Nanobody edits against a bacterial toxin-antitoxin repressor

The nanobody covers a helical face and a neighboring strand of its target, the bacterial cytotoxic translational repressor of a toxin-antitoxin stability system. This surface mixes hydrophobic side chains with lysines and acidic residues.

Target sequence: MKRKVLLRNNKVKASVLKLPEDVRAAFYLLAKEIEITGPVRGNWPNYSKLGKKGVHHCHLKKGKPTYVAIWKEEKEDKERVVFFEYVGTHEGANYDLYK

Starting nanobody: QVQLQESGGGLVQAGGSLRLSCAASGFTFSFPFIGWYRQAPGKEREFVAAIVGETHYLYADSVKGRFTISRDNAKNTVYLQMNSLKPEDTAVYYCAADGISDGELEFYWGQGTQVTVSS

This is the structural model for those sequences.
Amino acid sequence: MKRKVLLRNNKVKASVLKLPEDVRAAFYLLAKEIEITGPVRGNWPNYSKLGKKGVHHCHLKKGKPTYVAIWKEEKEDKERVVFFEYVGTHEGANYDLYK
Amino acid sequence: QVQLQESGGGLVQAGGSLRLSCAASGFTFSFPFIGWYRQAPGKEREFVAAIVGETHYLYADSVKGRFTISRDNAKNTVYLQMNSLKPEDTAVYYCAADGISDGELEFYWGQGTQVTVSS
Repeated sequence: MKRKVLLRNNKVKASVLKLPEDVRAAFYLLAKEIEITGPVRGNWPNYSKLGKKGVHHCHLKKGKPTYVAIWKEEKEDKERVVFFEYVGTHEGANYDLYK
Repeated sequence: QVQLQESGGGLVQAGGSLRLSCAASGFTFSFPFIGWYRQAPGKEREFVAAIVGETHYLYADSVKGRFTISRDNAKNTVYLQMNSLKPEDTAVYYCAADGISDGELEFYWGQGTQVTVSS
């Protein structure tokens, strides 16, 4: 079942535009897979569900720095929508927001 | 309105070659991702190959060494050269492009082109 995939806000949009090209490539592949098959991406590195309901996480690239993505599935009326909440370095992510 | 139009599909014997084309029109910004997916009967659509930005080329493991993606910026067209075709390459091939517009991800798909590889 397809999902509508969005960026939460302009901060996330700016973060995607600032990614190194290889990390941005991984991000677009992830987003396309979520659109096609949904928000559970167990085939991605370090995939896990976070504490809040419907929140998911994976690594986009290991290294220095490590890049991660965080996304949340929400229901809007009869639709399921996935928002990217954070895309950037692991050290810049505030995981406490998703407990 | 962005439109993607695939061409070049057809019937070919195993071991043969085909070149697919994807022409983009109605362009409003650069696509940071453009590539190919395929869907065989009874299976989910799967990634085949993509160009990301200017320098990143991505291939599914099942097509590495046999398929080559390329682009012609002057013609706003992306190609998939498929060599050493196998019956398991039989599928509808879809051109796909992604970008960001007005704070949203934009997903564009072509209508697809059939590739059939006979044994």

Nothing was tested in the laboratory, so all structures and effects on binding are predictions. Residues are numbered sequentially along each chain, without an antibody scheme. Each mutant is made from the parent sequence, the best design so far. Edited residues belong to the nanobody, and the residues they touch belong to the target.

1. Problem: In CDR3, Asp98 touches target Tyr28 and forms a salt bridge with Lys32, while Phe107 rests against Val5, Ala31, Lys32 and Glu35. What does D98E+F107W do? Solution: Predicted affinity is far lower, and no reliable binding arrangement emerges. The larger side chains may crowd the area around Lys32.

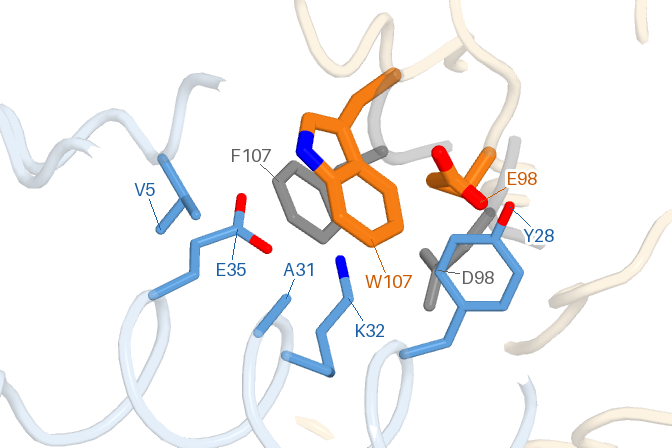
D98E+F107W near target Tyr28, Lys32 and Glu35, with old side chains gray, new ones orange and target residues blue. Throughout, dashed lines are the polar contacts of just the one model drawn; a bond that most other predictions lack is treated as absent in the text.

2. Problem: CDR3's Gly103 grazes target Leu7 and Lys13, and Leu105 nestles among Val5, Leu7, Phe27, Tyr28 and Phe84. How does G103D+L105Y fare? Solution: It has much lower predicted affinity. Its placement is uncertain, but tyrosine may be too large and polar for that hydrophobic pocket.

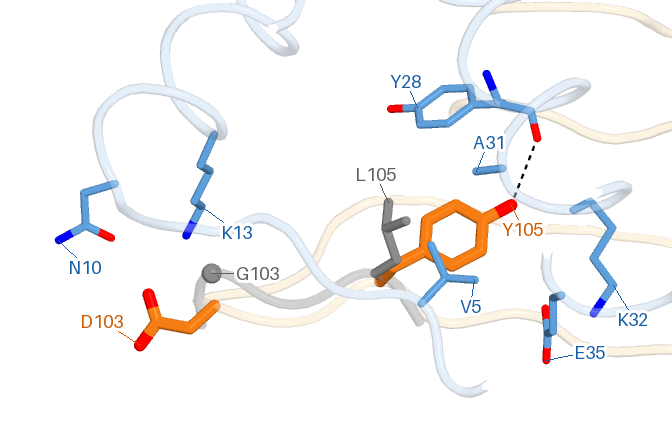
G103D+L105Y with target Val5, Asn10, Lys13 and Tyr28.

3. Problem: Phe33 in CDR1 contacts target Tyr28 and Leu29, while Ile100 in CDR3 meets Leu7, Lys13, Val16, Leu17 and Tyr28. What follows from F33Y+I100G? Solution: Predicted affinity falls sharply, with no dependable model of the complex. Glycine removes a hydrophobic side chain and may also loosen the loop.

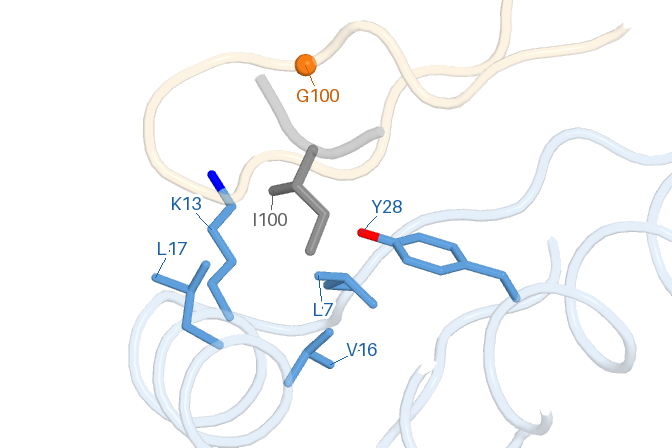
I100G with target Leu7, Lys13, Val16, Leu17 and Tyr28.

4. Problem: F33T+L105V shrinks two side chains that meet target Tyr28, the second within the hydrophobic pocket. What happens? Solution: Affinity is predicted to be far lower. The new contacts are unresolved, though the shorter, beta-branched residues may fail to reach their partners.

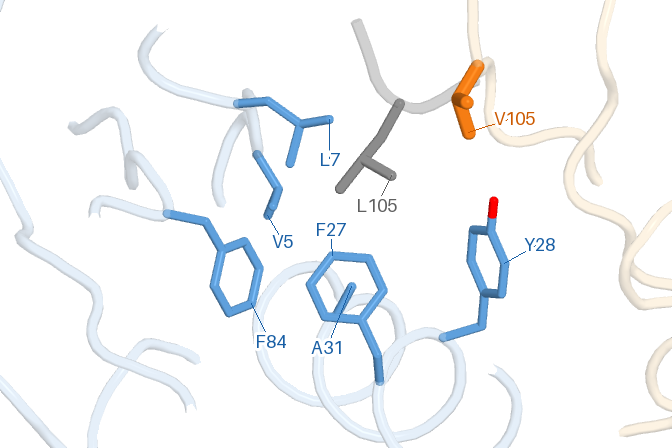
L105V, overlaid on the parent's pose, among target Val5, Leu7, Phe27 and Phe84.

5. Problem: Glu54 in CDR2 hydrogen-bonds through its backbone to target Glu21, and Ala96 in CDR3 brushes Lys32. What does E54N+A96W do? Solution: The result is much lower predicted affinity and no trustworthy placement. Tryptophan may not fit where alanine sits.

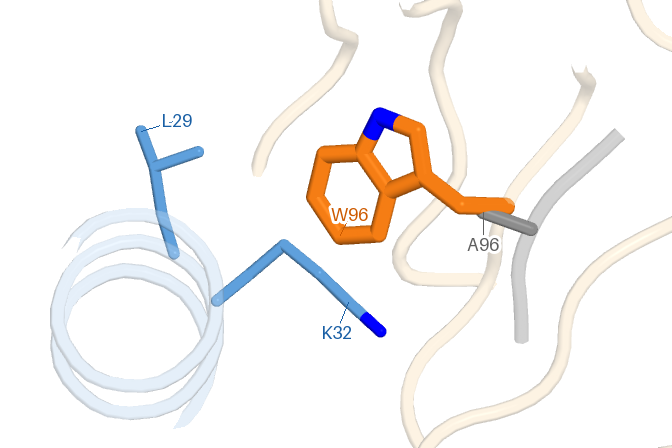
A96W beside target Leu29 and Lys32.

6. Problem: His56 in CDR2 lies against target Glu21 and Asp22, and Ala96 lies near Lys32. How does adding opposite charges with H56K+A96E turn out? Solution: Predicted affinity is lower, and the binding geometry is unclear. Stripping water from the new charges may cost more than pairing them returns.

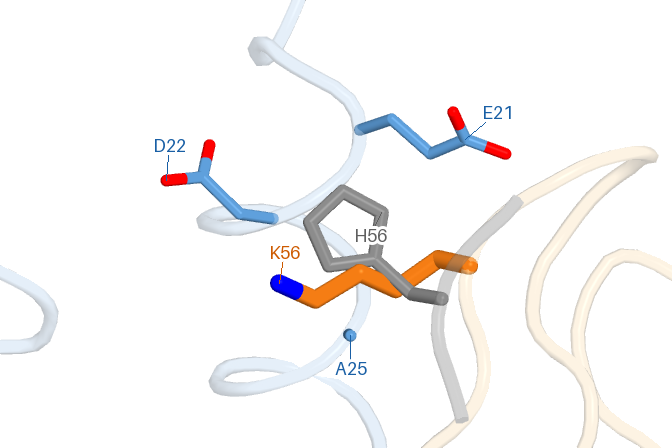
H56K beside target Glu21, Asp22 and Ala25.

7. Problem: CDR3's Gly99 lightly touches target Tyr28, and Phe107 sits between Val5 and the helix. What is the effect of G99V+F107Y? Solution: Predicted affinity drops steeply, with no convincing bound structure. Valine may strain the loop, or the added hydroxyl may fit poorly.

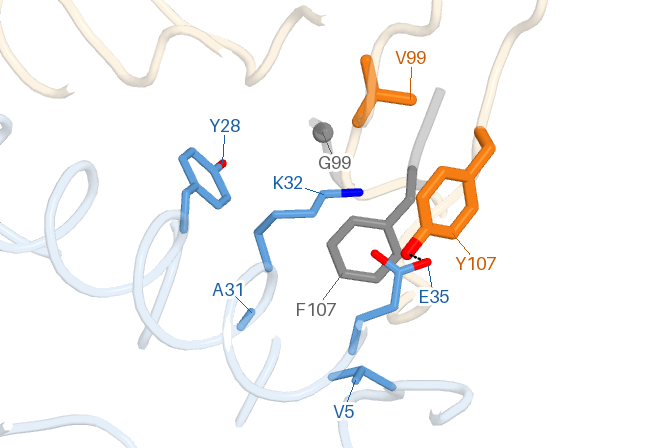
G99V+F107Y with target Val5, Tyr28, Lys32 and Glu35.

8. Problem: Pro32 in CDR1 rests on target Tyr28, and Gly103 only skims Leu7 and Lys13. What does P32N+G103L do? Solution: Predicted affinity is far higher, and this mutant becomes the parent sequence. Leu103 contacts target Asn9, Asn10 and Lys13, while the backbones of Leu103 and Leu105 hydrogen-bond to those of target Leu7 and Val5. Nanobody Asp102 gains a backbone bond to Lys13 and Glu104 reaches Lys4, although Ile100 loses Val16 and Asn32 only grazes Tyr28. Pairing of CDR3 with the target strand probably explains the gain, but neither edit is tested alone.

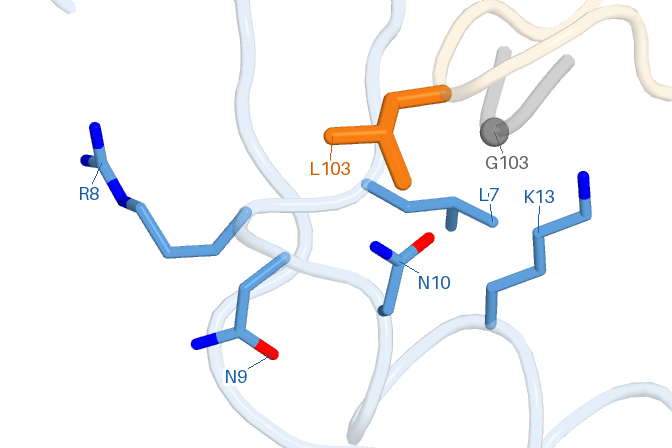
G103L with target Leu7, Asn9, Asn10 and Lys13.

9. Problem: Leu103 now lies along target Leu7, Asn9, Asn10 and Lys13, and Glu104 touches Lys4. How does L103H+E104N compare? Solution: Its predicted affinity is lower. His103 makes only faint contacts, Asn104 meets target Leu6, and both backbone bonds to the strand disappear, which is the likely cost.

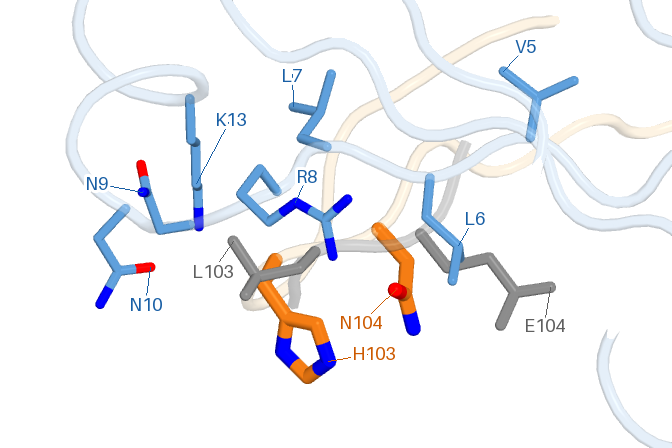
L103H+E104N with target Val5, Leu6, Leu7, Asn10 and Lys13.

10. Problem: Thr55 in CDR2 hydrogen-bonds to target Glu21, and the Asp102 backbone bonds to Lys13. What comes of T55Y+D102Q? Solution: Predicted affinity declines. Both new residues bond to those partners through their backbones, while nanobody Ile100 loses Tyr28. Losing the threonine hydroxyl may matter, but the contacts give no clear explanation.

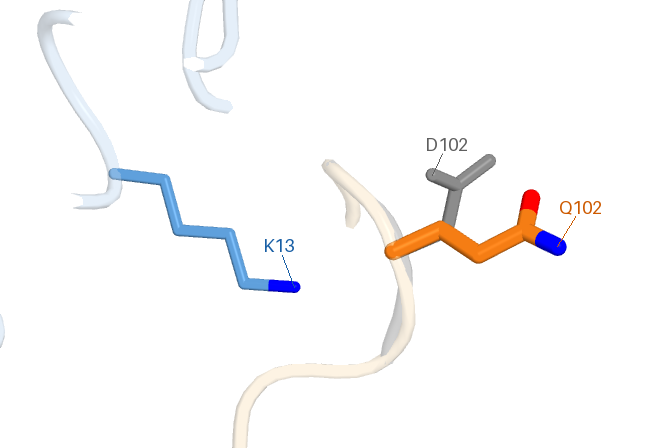
D102Q beside target Lys13.

11. Problem: In CDR2, Gly53 brushes target Glu21 and the Glu54 backbone bonds to it. What does G53W+E54Y do? Solution: Much lower affinity is predicted. Trp53 reaches target Arg24, but Tyr54 has no lasting contact. Two bulky rings may distort this turn.

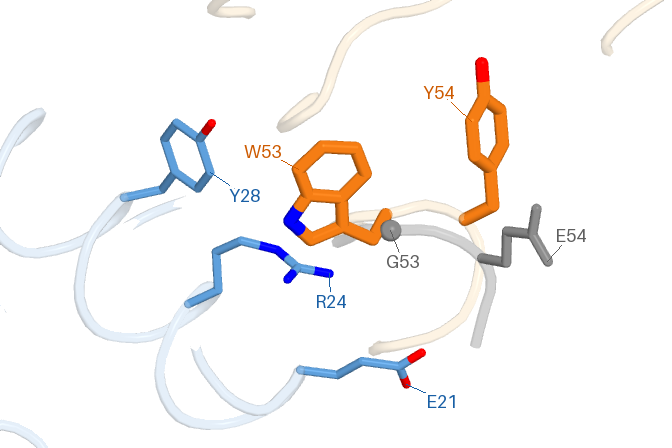
G53W+E54Y with target Glu21, Arg24 and Tyr28.

12. Problem: Phe33 meets target Tyr28 and Leu29, and Phe107 meets Val5, Ala31, Lys32 and Glu35. How does F33Y+F107L fare? Solution: Predicted affinity is far lower, and the complex cannot be reliably modelled. Leucine may cover less of the target than the flat ring, or the hydroxyl at 33 may interfere.

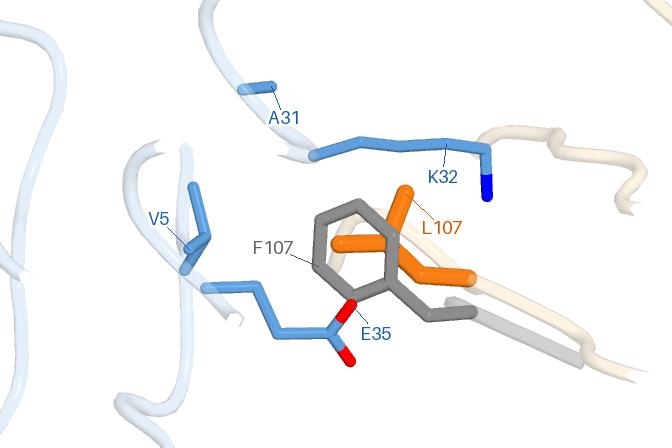
F107L with target Val5, Ala31, Lys32 and Glu35.

13. Problem: The Glu54 backbone bonds to target Glu21, while Asp98 touches Tyr28 and pairs with Lys32. What follows from E54K+D98W? Solution: Predicted affinity falls a long way. Lys54 keeps the backbone bond, and Trp98 contacts Tyr28 and Lys32. However, nanobody Tyr37, Phe107 and Trp109 lose target Lys32, Val5 and Ile36, respectively, suggesting that the large ring wedges the surfaces apart.

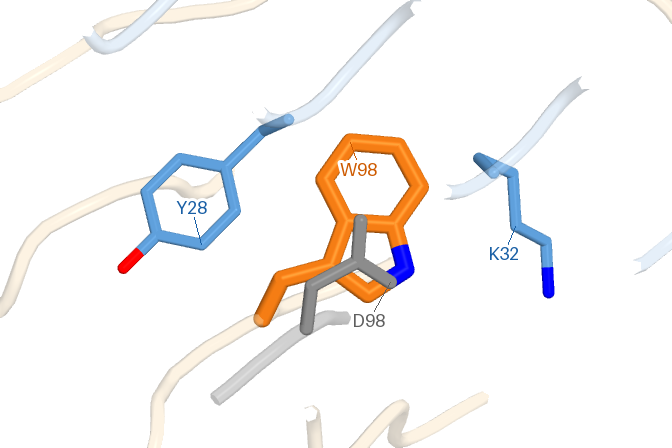
D98W beside target Tyr28 and Lys32.

14. Problem: D102W+F107Y changes the residue whose backbone bonds to target Lys13 and the ring between Val5 and the helix. What happens? Solution: The mutant has far lower predicted affinity and no settled placement. Both mutants carrying Tyr107 fare poorly, which casts suspicion on its hydroxyl without isolating it.

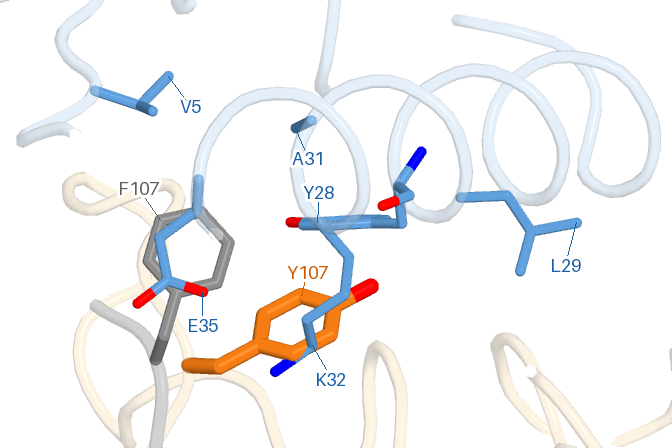
F107Y, overlaid on the parent's pose, with target Val5, Ala31, Lys32 and Glu35.

15. Problem: His56 touches target Glu21 and Asp22, and Asp98 touches Tyr28 and forms the Lys32 salt bridge. What does H56Y+D98L do? Solution: Predicted affinity is higher, making this the new parent sequence. Tyr56 extends to target Ala25, and Leu98 keeps Tyr28 without the salt bridge. Nanobody Val52 gains Tyr28 and Leu103 packs against Leu7, while Glu54, Leu58 and Ile100 lose Glu21, Ala25 and Lys13, respectively. Better hydrophobic fit plausibly outweighs these losses.

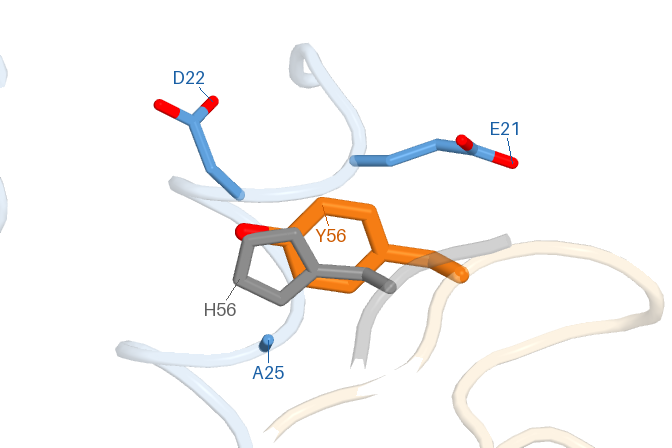
H56Y beside target Glu21, Asp22 and Ala25.

16. Problem: Phe33 now contacts target Tyr28, Leu29 and Lys32, and Leu58 in CDR2 contacts Leu29. How does F33L+L58V turn out? Solution: Predicted affinity rises, and both edits join the parent sequence. Leu33 retains only Tyr28 and Val58 hardly reaches Leu29, but framework Trp109 gains a hydrogen bond to target Glu35. Smaller side chains may let the nanobody settle better against the helix.

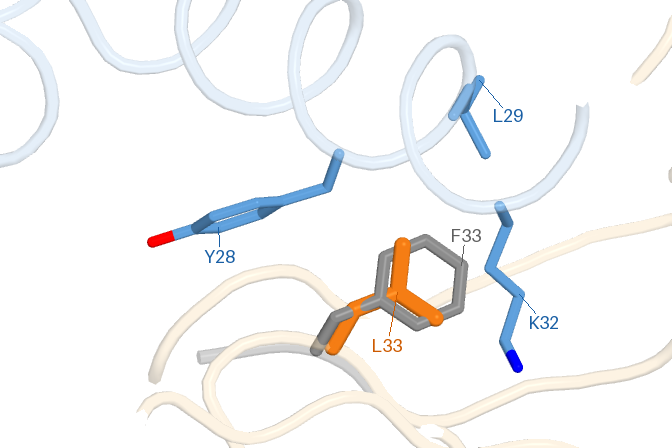
F33L with target Tyr28, Leu29 and Lys32.

17. Problem: Phe31 in CDR1 has no persistent target contact, and the Asp102 backbone bonds to Lys13. What is the effect of F31P+D102G? Solution: Predicted affinity is essentially unchanged, so the parent sequence stays. Pro31 also lacks a steady contact, and Gly102 keeps the backbone bond, which apparently needs no side chain.

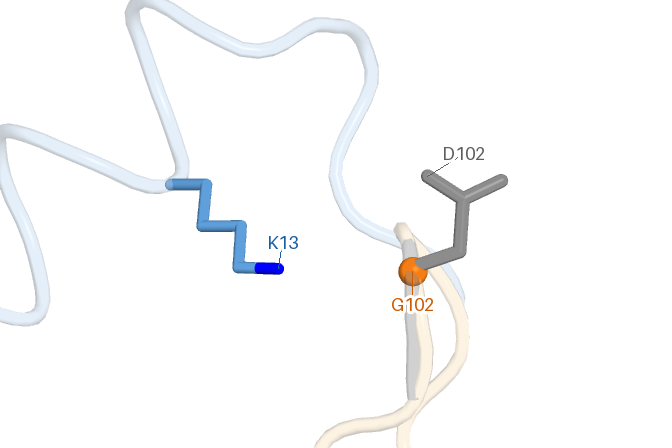
D102G beside target Lys13.

18. Problem: Val58 grazes target Leu29, while Leu103 bonds to the Leu7 backbone and touches Asn9, Asn10 and Lys13. What does V58Y+L103M do? Solution: Predicted affinity is much lower. Met103 preserves those contacts, and Tyr58 lies against target Ala25 and Leu29 and hydrogen-bonds to the Asp22 backbone. The contacts do not explain the loss, though crowding at 58 is possible.

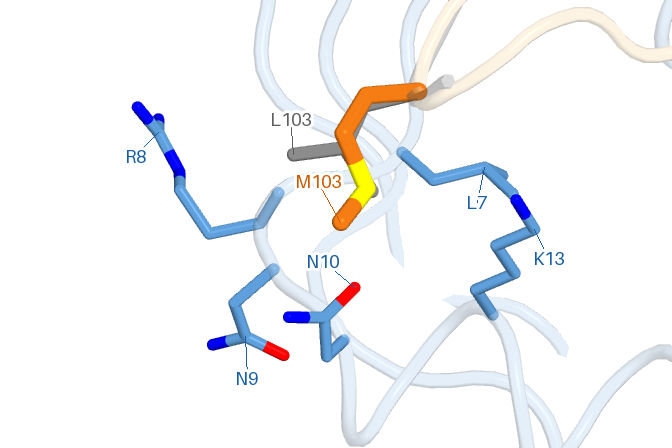
L103M with target Leu7, Asn9, Asn10 and Lys13.

The best design is mutant 16, which carries P32N+F33L+H56Y+L58V+D98L+G103L and has far higher predicted affinity than the starting nanobody.

Final sequence: QVQLQESGGGLVQAGGSLRLSCAASGFTFSFNLIGWYRQAPGKEREFVAAIVGETYYVYADSVKGRFTISRDNAKNTVYLQMNSLKPEDTAVYYCAALGISDLELEFYWGQGTQVTVSS

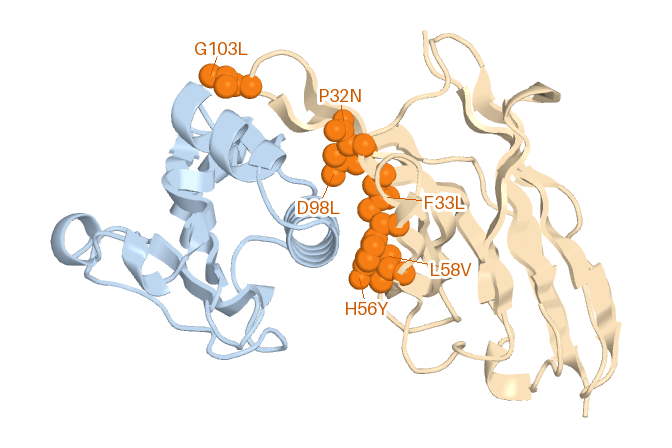
The final complex, with the target pale blue, the nanobody pale orange and side chains that differ from the start as orange spheres.

The predictions favor a CDR3 that pairs its backbone with target Val5 and Leu7, with leucine at 103, leucine at 105 in the hydrophobic pocket, and phenylalanine at 107. Along the target helix, they favor moderate side chains around Tyr28 and Leu29, supplied by nanobody Asn32, Leu33, Val52, Val58 and Leu98. Nanobody Thr55 and Tyr56 provide a hydrogen bond and an aromatic surface at target Glu21, while framework Tyr37, Phe47 and Trp109 together cover Leu29, Lys32, Glu35 and Ile36.

Because the edits come in pairs, preferences at single positions remain inferences. The salt bridge to target Lys32 and the side chain at nanobody position 102 appear dispensable. The predictions favor keeping Leu105 and Phe107, and avoiding polar residues at 103 and bulky rings at 53, 54, 58, 96 and 98, even where a ring adds contacts.